Side-chain preferences of a minibinder for an Rrf2 family regulator

A phenylalanine on a loop of the target, met by both helices of the starting binder, was the most distinctive feature of this site. The target was an Rrf2 family transcriptional regulator from a Candidatus Rokubacteria bacterium, and the binder was a 65-residue minibinder. All structures and outcomes were computed, and no measured affinity supports them.

The target sequence was: MRFFSQESFYGMAVMVALARHEPARPAGIEEIASAQDLPRSFVAKILQKLVRGGLVSSSRGRQRGYTLAVPAERITVRDILEVTEGADFFHRCMFRRRCGDEPTCFLHGIGAAIRTDLEARLKSLILADLARGEDLQGAVR

The starting binder was: SKEEIKEALEIVEEEIEEFEDMMEERIKKFKSPEIRRDASVFKAFPLILETLKKLRDYLKKLLEQ

Backbone model:
């Protein structure tokens, strides 16, 4: 079983696309898929998770489409991964072991420390900043 | 035990390889400057990869003892 899924990898790209459309009207699924060069069905699966997780809202009728449910300034990469990987992602065993069945596991402490550090670092990455490309400093390629 | 550390190292190395493959595939798809800026998710992805590599290096050190 993989530690990091394709849905998480591309879920961040979908969220960036939505952040760029937030001030406008809801984004259509074909629009998102085209902007990110992803299959429509794959984007639909990702959006379903994001809606269920409370990061994205879906609209029906004349203004059909998707918008951010929370301002991009308040969404972190950590939040996105929790939705796409599941609530246990930052507590899941990195070594494919049943940590609860082996309380004296030598690797448990190492894995826990790594996840804690990763979670803290991902909390510092704000979706709004990623959508603007501020980490590229505009002047750097 | 060393067997457990070796198994953990193999898992971590597999995750690193698969993650690098996904990053390379994404980079190849997005060659325009606008997409590169939009793909500032490269900040998050290098951070994750760095974390996995630190873990790999630590496990390798344990096997050398």
């Amino acid at each position: 079983m993989r530690f990091f899924s394709q849905e998480s990898f591309y879920g961040m790209a979908v969220m960036v696309a939505l952040a760029r459309h937030e001030p406008a009207r809801p984004a259509g699924i074909e629009e998102i898929a085209s902007a990110q060069d992803l299959p429509r069905s794959f984007v639909a699966k990702i959006l379903q998770k994001l809606v269920r997780g409370g990061l994205v809202s879906s609209s029906r009728g004349r203004q059909r489409g998707y918008t951010l449910a929370v301002p991009a300034e308040r969404i972190t990469v950590r939040d996105i991964l929790e939705v796409t990987e599941g609530a246990d992602f930052f507590h899941r065993c990195m070594f494919r072991r049943r940590c609860g069945d082996e309380p004296t596991c030598f690797l448990h402490g190492i894995g826990a420390a790594i996840r804690t550090d990763l979670e803290a670092r991902l909390k510092s990455l704000i979706l709004a900043d990623l959508a603007r490309g501020e980490d590229l400093q505009g002047a750097v390629r | 035990s060393k067997e457990e550390i070796k198994e953990a190292l193999e898992i971590v190395e597999e995750e690193i390889e698969e993650f690098e493959d996904m990053m390379e595939e994404r980079i190849k798809k997005f060659k325009s400057p606008e997409i590169r800026r939009d793909a500032s998710v490269f900040k998050a992805f290098p951070l994750i990869l760095e974390t996995l590599k630190k873990l790999r290096d630590y496990l390798k050190k344990l096997l050398e003892q």

Residues named by letter and number belong to the target unless assigned to the binder. The loop phenylalanine was F95. The binder's first helix ran past it toward F4 and F9, while its second lay along I110, I114, L118 and R121. Each trial was compared with the parent sequence, the best design up to that point.

In trial 1, M to I at position 22 gave an estimated affinity close to that of the parent sequence. Methionine, in the first helix, had packed against Q6, whereas isoleucine met F9. One contact apparently substituted for the other, and methionine was kept.

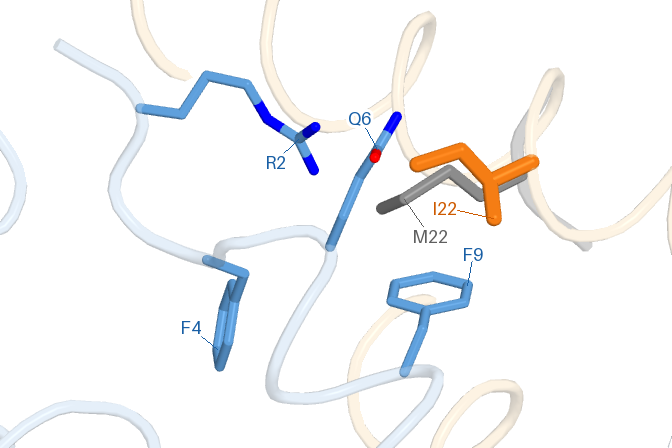
M to I at position 22 beside target R2, F4, Q6 and F9, with the old side chain gray, the new one orange and target residues blue. Each close-up shows one of several predicted models, with close polar atoms joined by dashes; only those that persist from model to model count as bonds in the text.

Trial 2 changed I to D at position 11, with no net effect on predicted binding. Isoleucine had rested on F95 and R96, and aspartate formed a salt bridge with R96, which may have offset the lost hydrophobic packing. The edit was not retained.

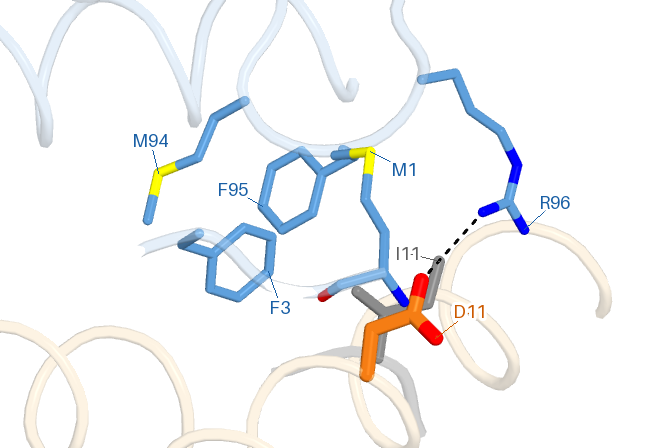
I to D at position 11, with target F3, M94, F95 and R96.

Trial 3 combined R to E at position 37, F to Y at position 45 and L to T at position 47, and the variant was predicted to bind better. In the second helix, tyrosine kept the packing on F9 and M12, lost F4 and hydrogen-bonded to the F9 backbone, while threonine still met R121. In the binder's loop, glutamate only grazed R20 but removed a potentially repulsive positive charge. No edit could be credited alone, and all three entered the parent sequence.

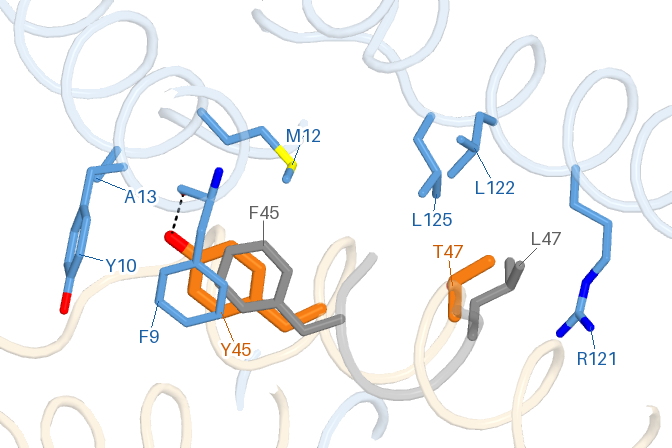
F to Y at position 45 and L to T at position 47, with target F9, M12, R121 and L125.

In trial 4, E to L at position 18 left estimated affinity about level. Leucine still packed on R2 but gave up the salt bridge that glutamate had made from the first helix, suggesting that this charge pair was dispensable. The parent sequence stood.

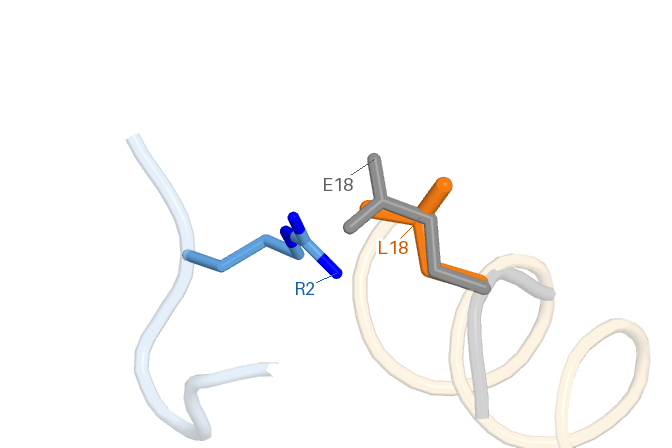
E to L at position 18, with target R2.

Trial 5 introduced I to V at position 11 and F to W at position 42, with no net change in modelled binding. Valine preserved the contacts with F95 and R96. Tryptophan, in the second helix, stayed on L136 and exchanged V140 for A139. Both edits largely conserved the chemistry, and neither was kept.

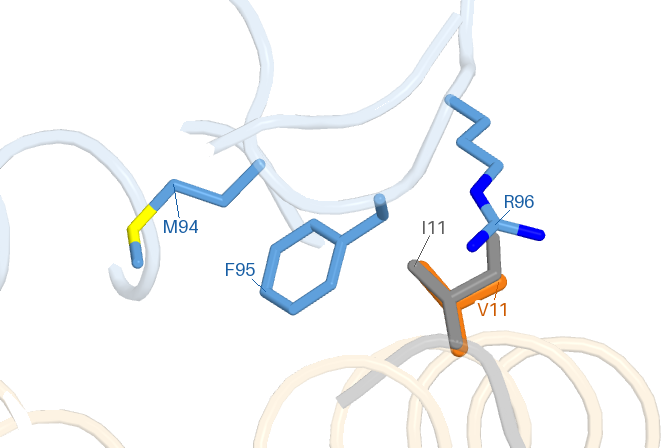
I to V at position 11, with target M94, F95 and R96.

The trial 6 variant, Y to F at position 45 with T to V at position 51, was expected to bind about equally well. Phenylalanine could not hydrogen-bond to the F9 backbone, while valine, in the second helix, added packing on R121 to that on L118. The effects may have cancelled or both been small, and the pair was set aside.

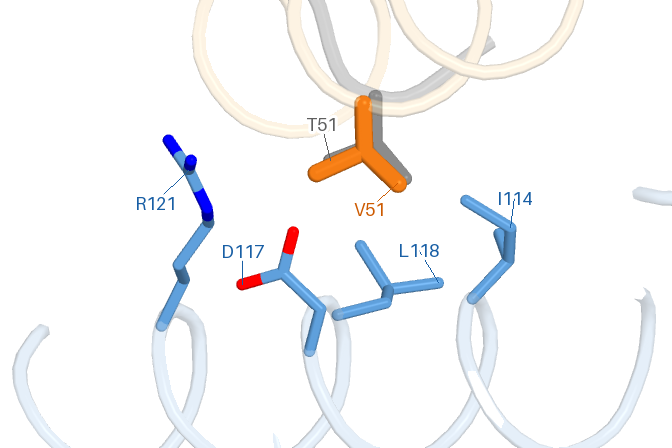
T to V at position 51, with target I114, D117, L118 and R121.

In trial 7, E to F at position 18 raised estimated affinity above that of the parent sequence. Glutamate had engaged only R2, but the ring spread across R2, F4, S5 and Q6. Since leucine had brought no gain, the benefit probably came from the broad aromatic surface more than from removal of the charge. Phenylalanine was carried forward.

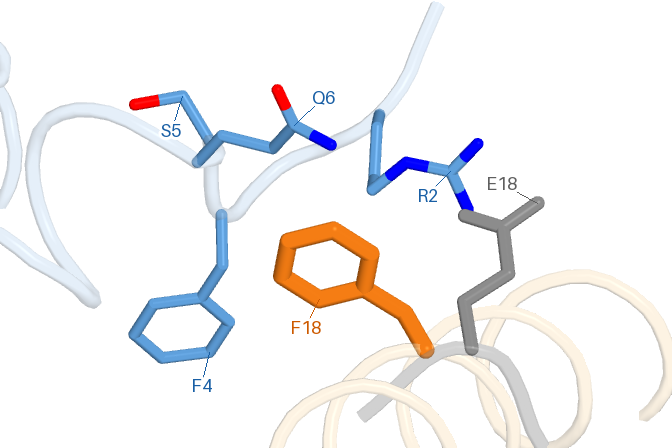
E to F at position 18, with target R2, F4, S5 and Q6.

Trial 8 paired M to I at position 22 with T to V at position 51, and predicted binding was essentially unchanged. Methionine by now touched Q6, F9 and Y10, of which isoleucine kept only F9. Valine replaced threonine's hydrogen bond to R121 with packing. Neither edit was adopted.

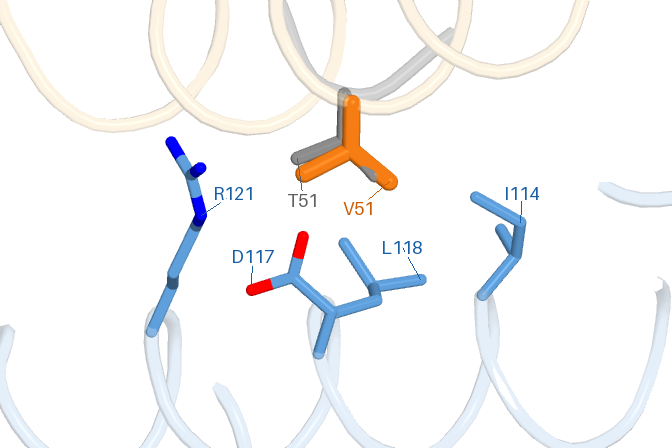
T to V at position 51, with target I114, D117, L118 and R121.

Trial 9 made F to V at position 19 and E to R at position 34, giving a variant predicted to bind better. Valine, in the first helix, kept F9 but lost F4, and loop position 34 had no stable contact before or after. Elsewhere, binder F18 reached F9, and the binder's loop gained contacts with R20 and L130. The smaller side chain may have let its neighbours settle, though the pairing left the cause uncertain. Both edits were retained.

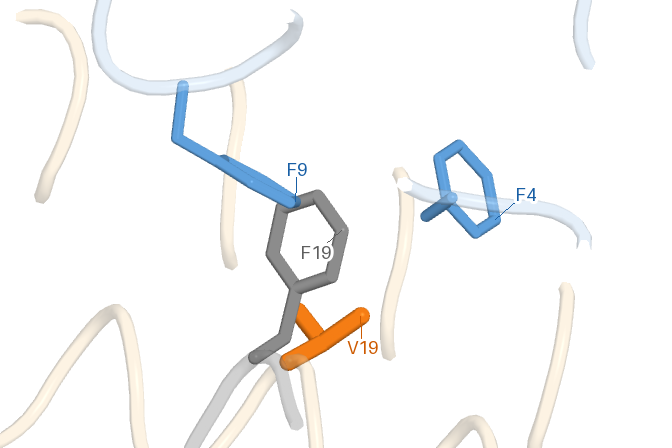
F to V at position 19, with target F4 and F9.

In trial 10, K to R at position 54 produced an estimated affinity near that of the parent sequence. Both side chains formed a salt bridge from the second helix to D117 and lay close to the like-charged R121. With the electrostatics apparently unaltered, lysine remained.

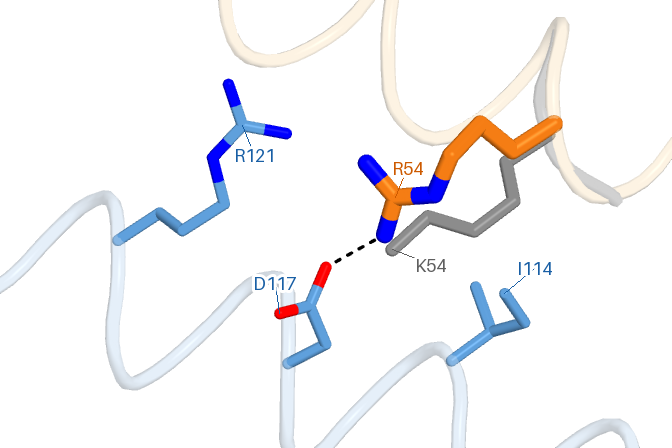
K to R at position 54, with target I114, D117 and R121.

Trial 11 changed A to F at position 8, which impaired predicted binding. Alanine, in the first helix, had sat against F95, and the ring added R97 and L107. The extra contacts did not explain the decline, although a bulky residue may have fitted poorly so close to F95. Alanine stayed.

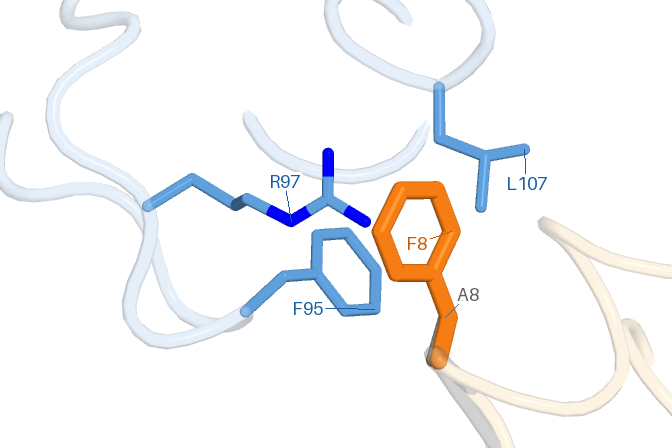
A to F at position 8, with target F95, R97 and L107.

The trial 12 variant, S to G at position 40 with Y to I at position 58, was modelled as binding about equally well. In the second helix, glycine lost serine's contact with M12 and merely brushed L130, while isoleucine took over tyrosine's packing on I110. The pair appeared tolerable but was not kept.

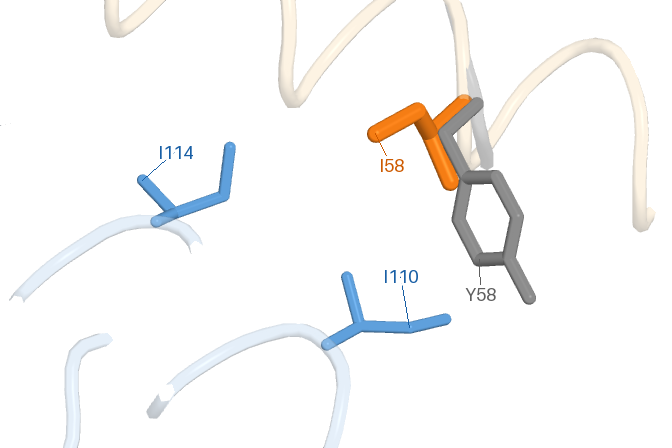
Y to I at position 58, with target I110 and I114.

In trial 13, P to K at position 33 with T to V at position 51 gave a higher estimated affinity than the parent sequence. Valine gave up the hydrogen bond to R121 and packed on I114, L118 and R121. Position 33 made no lasting contact either way, but the adjacent binder R34 gained a salt bridge with D37. Because valine had featured in two neutral pairs, a loop freed of proline may have contributed, though neither edit was tested alone. Both were carried forward.

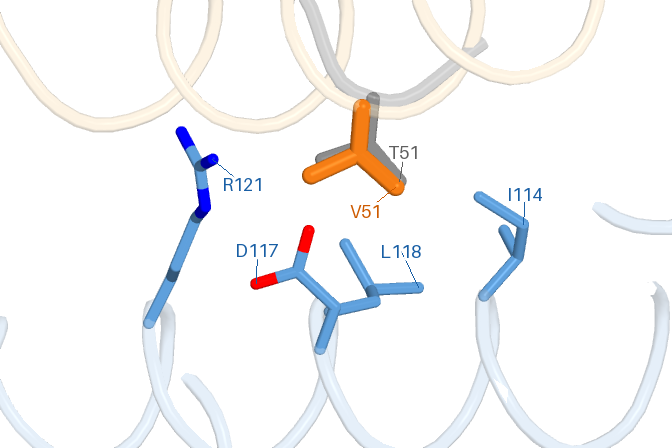
T to V at position 51, with target I114, D117, L118 and R121.

Trial 14 changed only Y to I at position 58, with no net consequence for predicted binding. Either residue packed on I110, implying that this contact did not need an aromatic ring. Tyrosine was left in place.

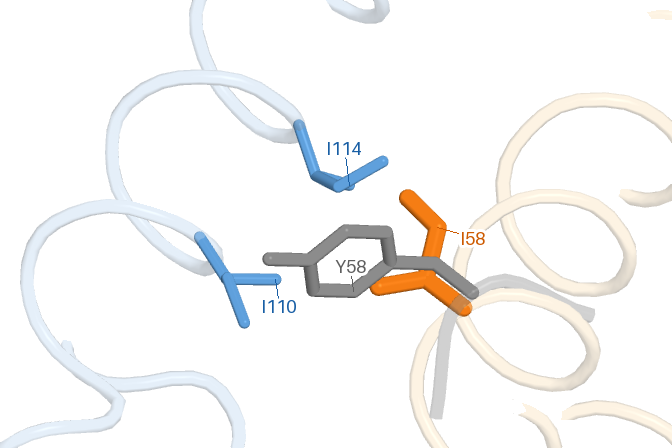
Y to I at position 58, with target I110 and I114.

Trial 15 combined E to Y at position 4, E to D at position 50 and L to K at position 52, and the variant was expected to bind worse. Tyrosine, early in the first helix, added packing on C105 and L107 but forfeited a salt bridge with R97. In the second helix, aspartate kept the bridge to R121, while lysine put a charge against the hydrophobic F4 and M94. The lost bridge and the misplaced charge were both plausible causes, and the set was discarded.

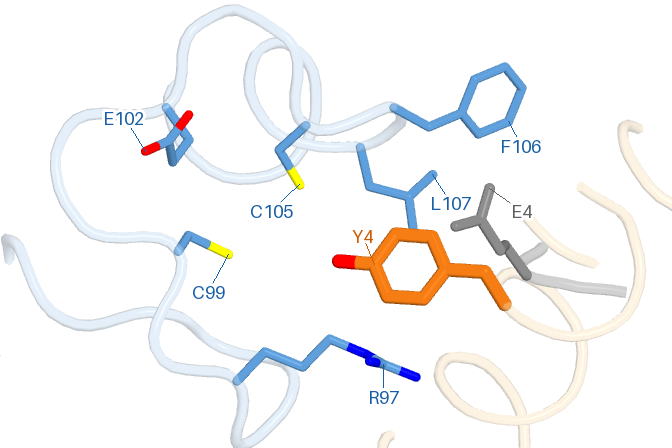
E to Y at position 4, with target R97, E102, C105, F106 and L107.

In trial 16, L to I at position 59 yielded an estimated affinity similar to that of the parent sequence. Leucine, late in the second helix, had scarcely reached F95 and L107, whereas isoleucine packed on F95. This peripheral contact seemed to add little, and leucine was kept.

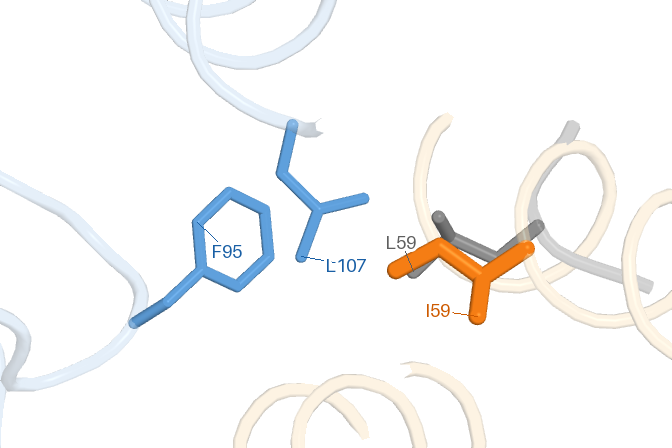
L to I at position 59, with target F95 and L107.

Trial 17 introduced E to R at position 15 and K to Y at position 54, and predicted binding suffered. Arginine brought a like charge near R2 and lost glutamate's hydrogen bond to the F4 backbone, while binder F18 lost R2 and F4. Tyrosine stayed on I114 but could not form the salt bridge with D117. Either disruption could have been responsible, and both edits were dropped.

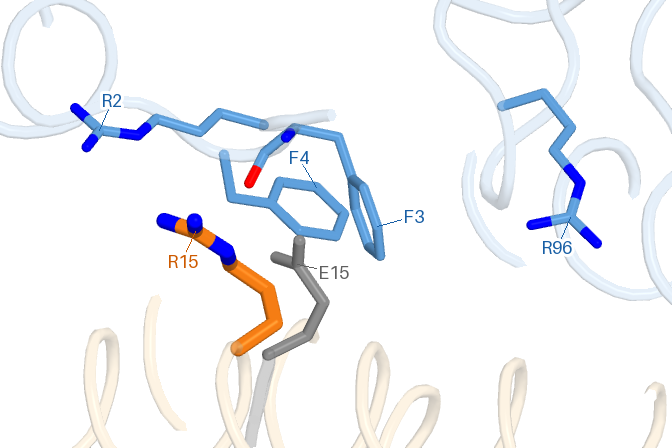
E to R at position 15, with target R2, F3, F4 and R96.

The trial 18 variant carried I to A at position 11, D to F at position 38 and V to I at position 51, and was predicted to bind worse. Alanine still touched F95 and R96, and isoleucine traded I114 for D117. Phenylalanine, in the binder's loop, lost aspartate's contact with V16 and only skimmed E134, and that loop's contacts with R20 were lost. A displaced loop was one possible explanation, but no edit was isolated and none was kept.

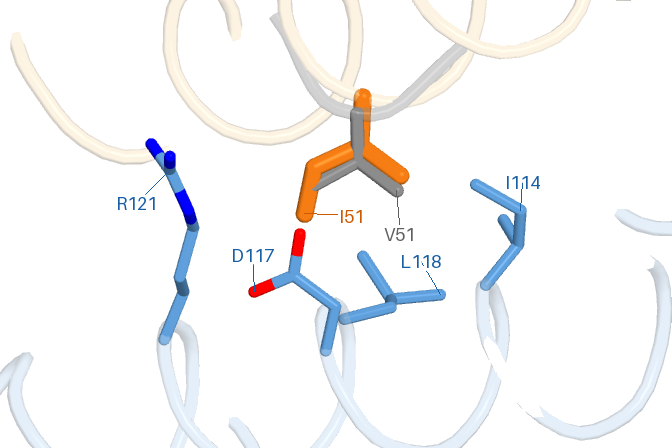
V to I at position 51, with target I114, D117, L118 and R121.

In trial 19, R to S at position 36 with L to G at position 52 lowered estimated affinity. Serine relieved a like-charge pairing with R20 but surrendered most of the packing there. Glycine lost leucine's contact with F4 and may also have destabilised the second helix. The two effects could not be separated, and the parent sequence stood.

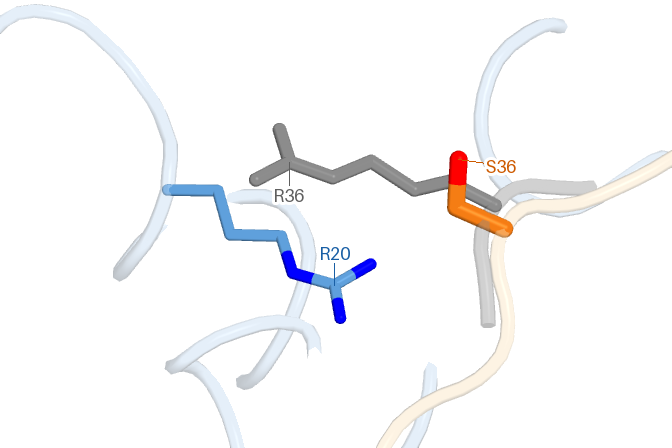
R to S at position 36, with target R20.

The best design was therefore that of trial 13, which combined the edits of trials 3, 7, 9 and 13. It was predicted to bind far better than the starting binder, with a confidently modelled interface.

Its sequence was: SKEEIKEALEIVEEEIEFVEDMMEERIKKFKSKRIREDASVFKAYPTILEVLKKLRDYLKKLLEQ

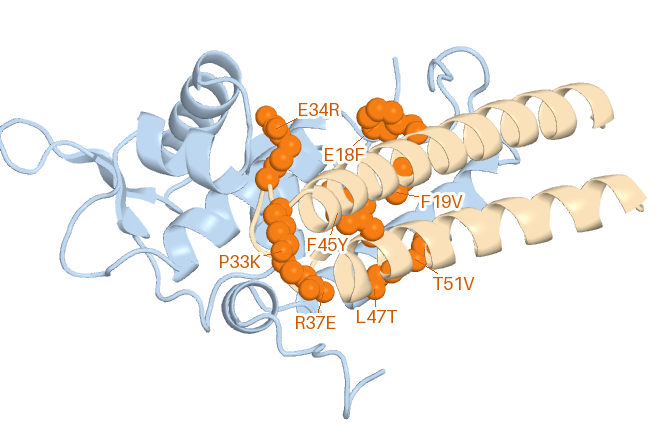
The final complex, with the target pale blue, the binder pale orange and side chains that differ from the start as orange spheres.

Taken together, the predictions favoured a hydrophobic binder face bordered by complementary charges. The clearest preference was for an aromatic ring at position 18, lying across R2 to F9. Around F95, alanine suited position 8 better than phenylalanine, with binder V12 and L55 completing the packing. Binder V19, I48 and L52 covered F4, binder M22 and Y45 met F9, and binder V51 lay on I114 and L118, although the residues at 19, 45 and 51 had been adopted only in combinations.

At the margins, the favoured design kept glutamate at position 15 by the backbone of F3 and F4, acidic residues at 4, 14 and 50 opposite R97, R96 and R121, and basic residues at 34 and 54 opposite D37 and D117. Positions 11, 22, 58 and 59 tolerated the substitutions tried singly. The predictions argued against bulk at position 8 and, less certainly because the edits were grouped, against lysine or glycine at 52, a positive charge at 15, loss of the charge at 4 or 54, and loop changes that gave up contact with V16 or R20.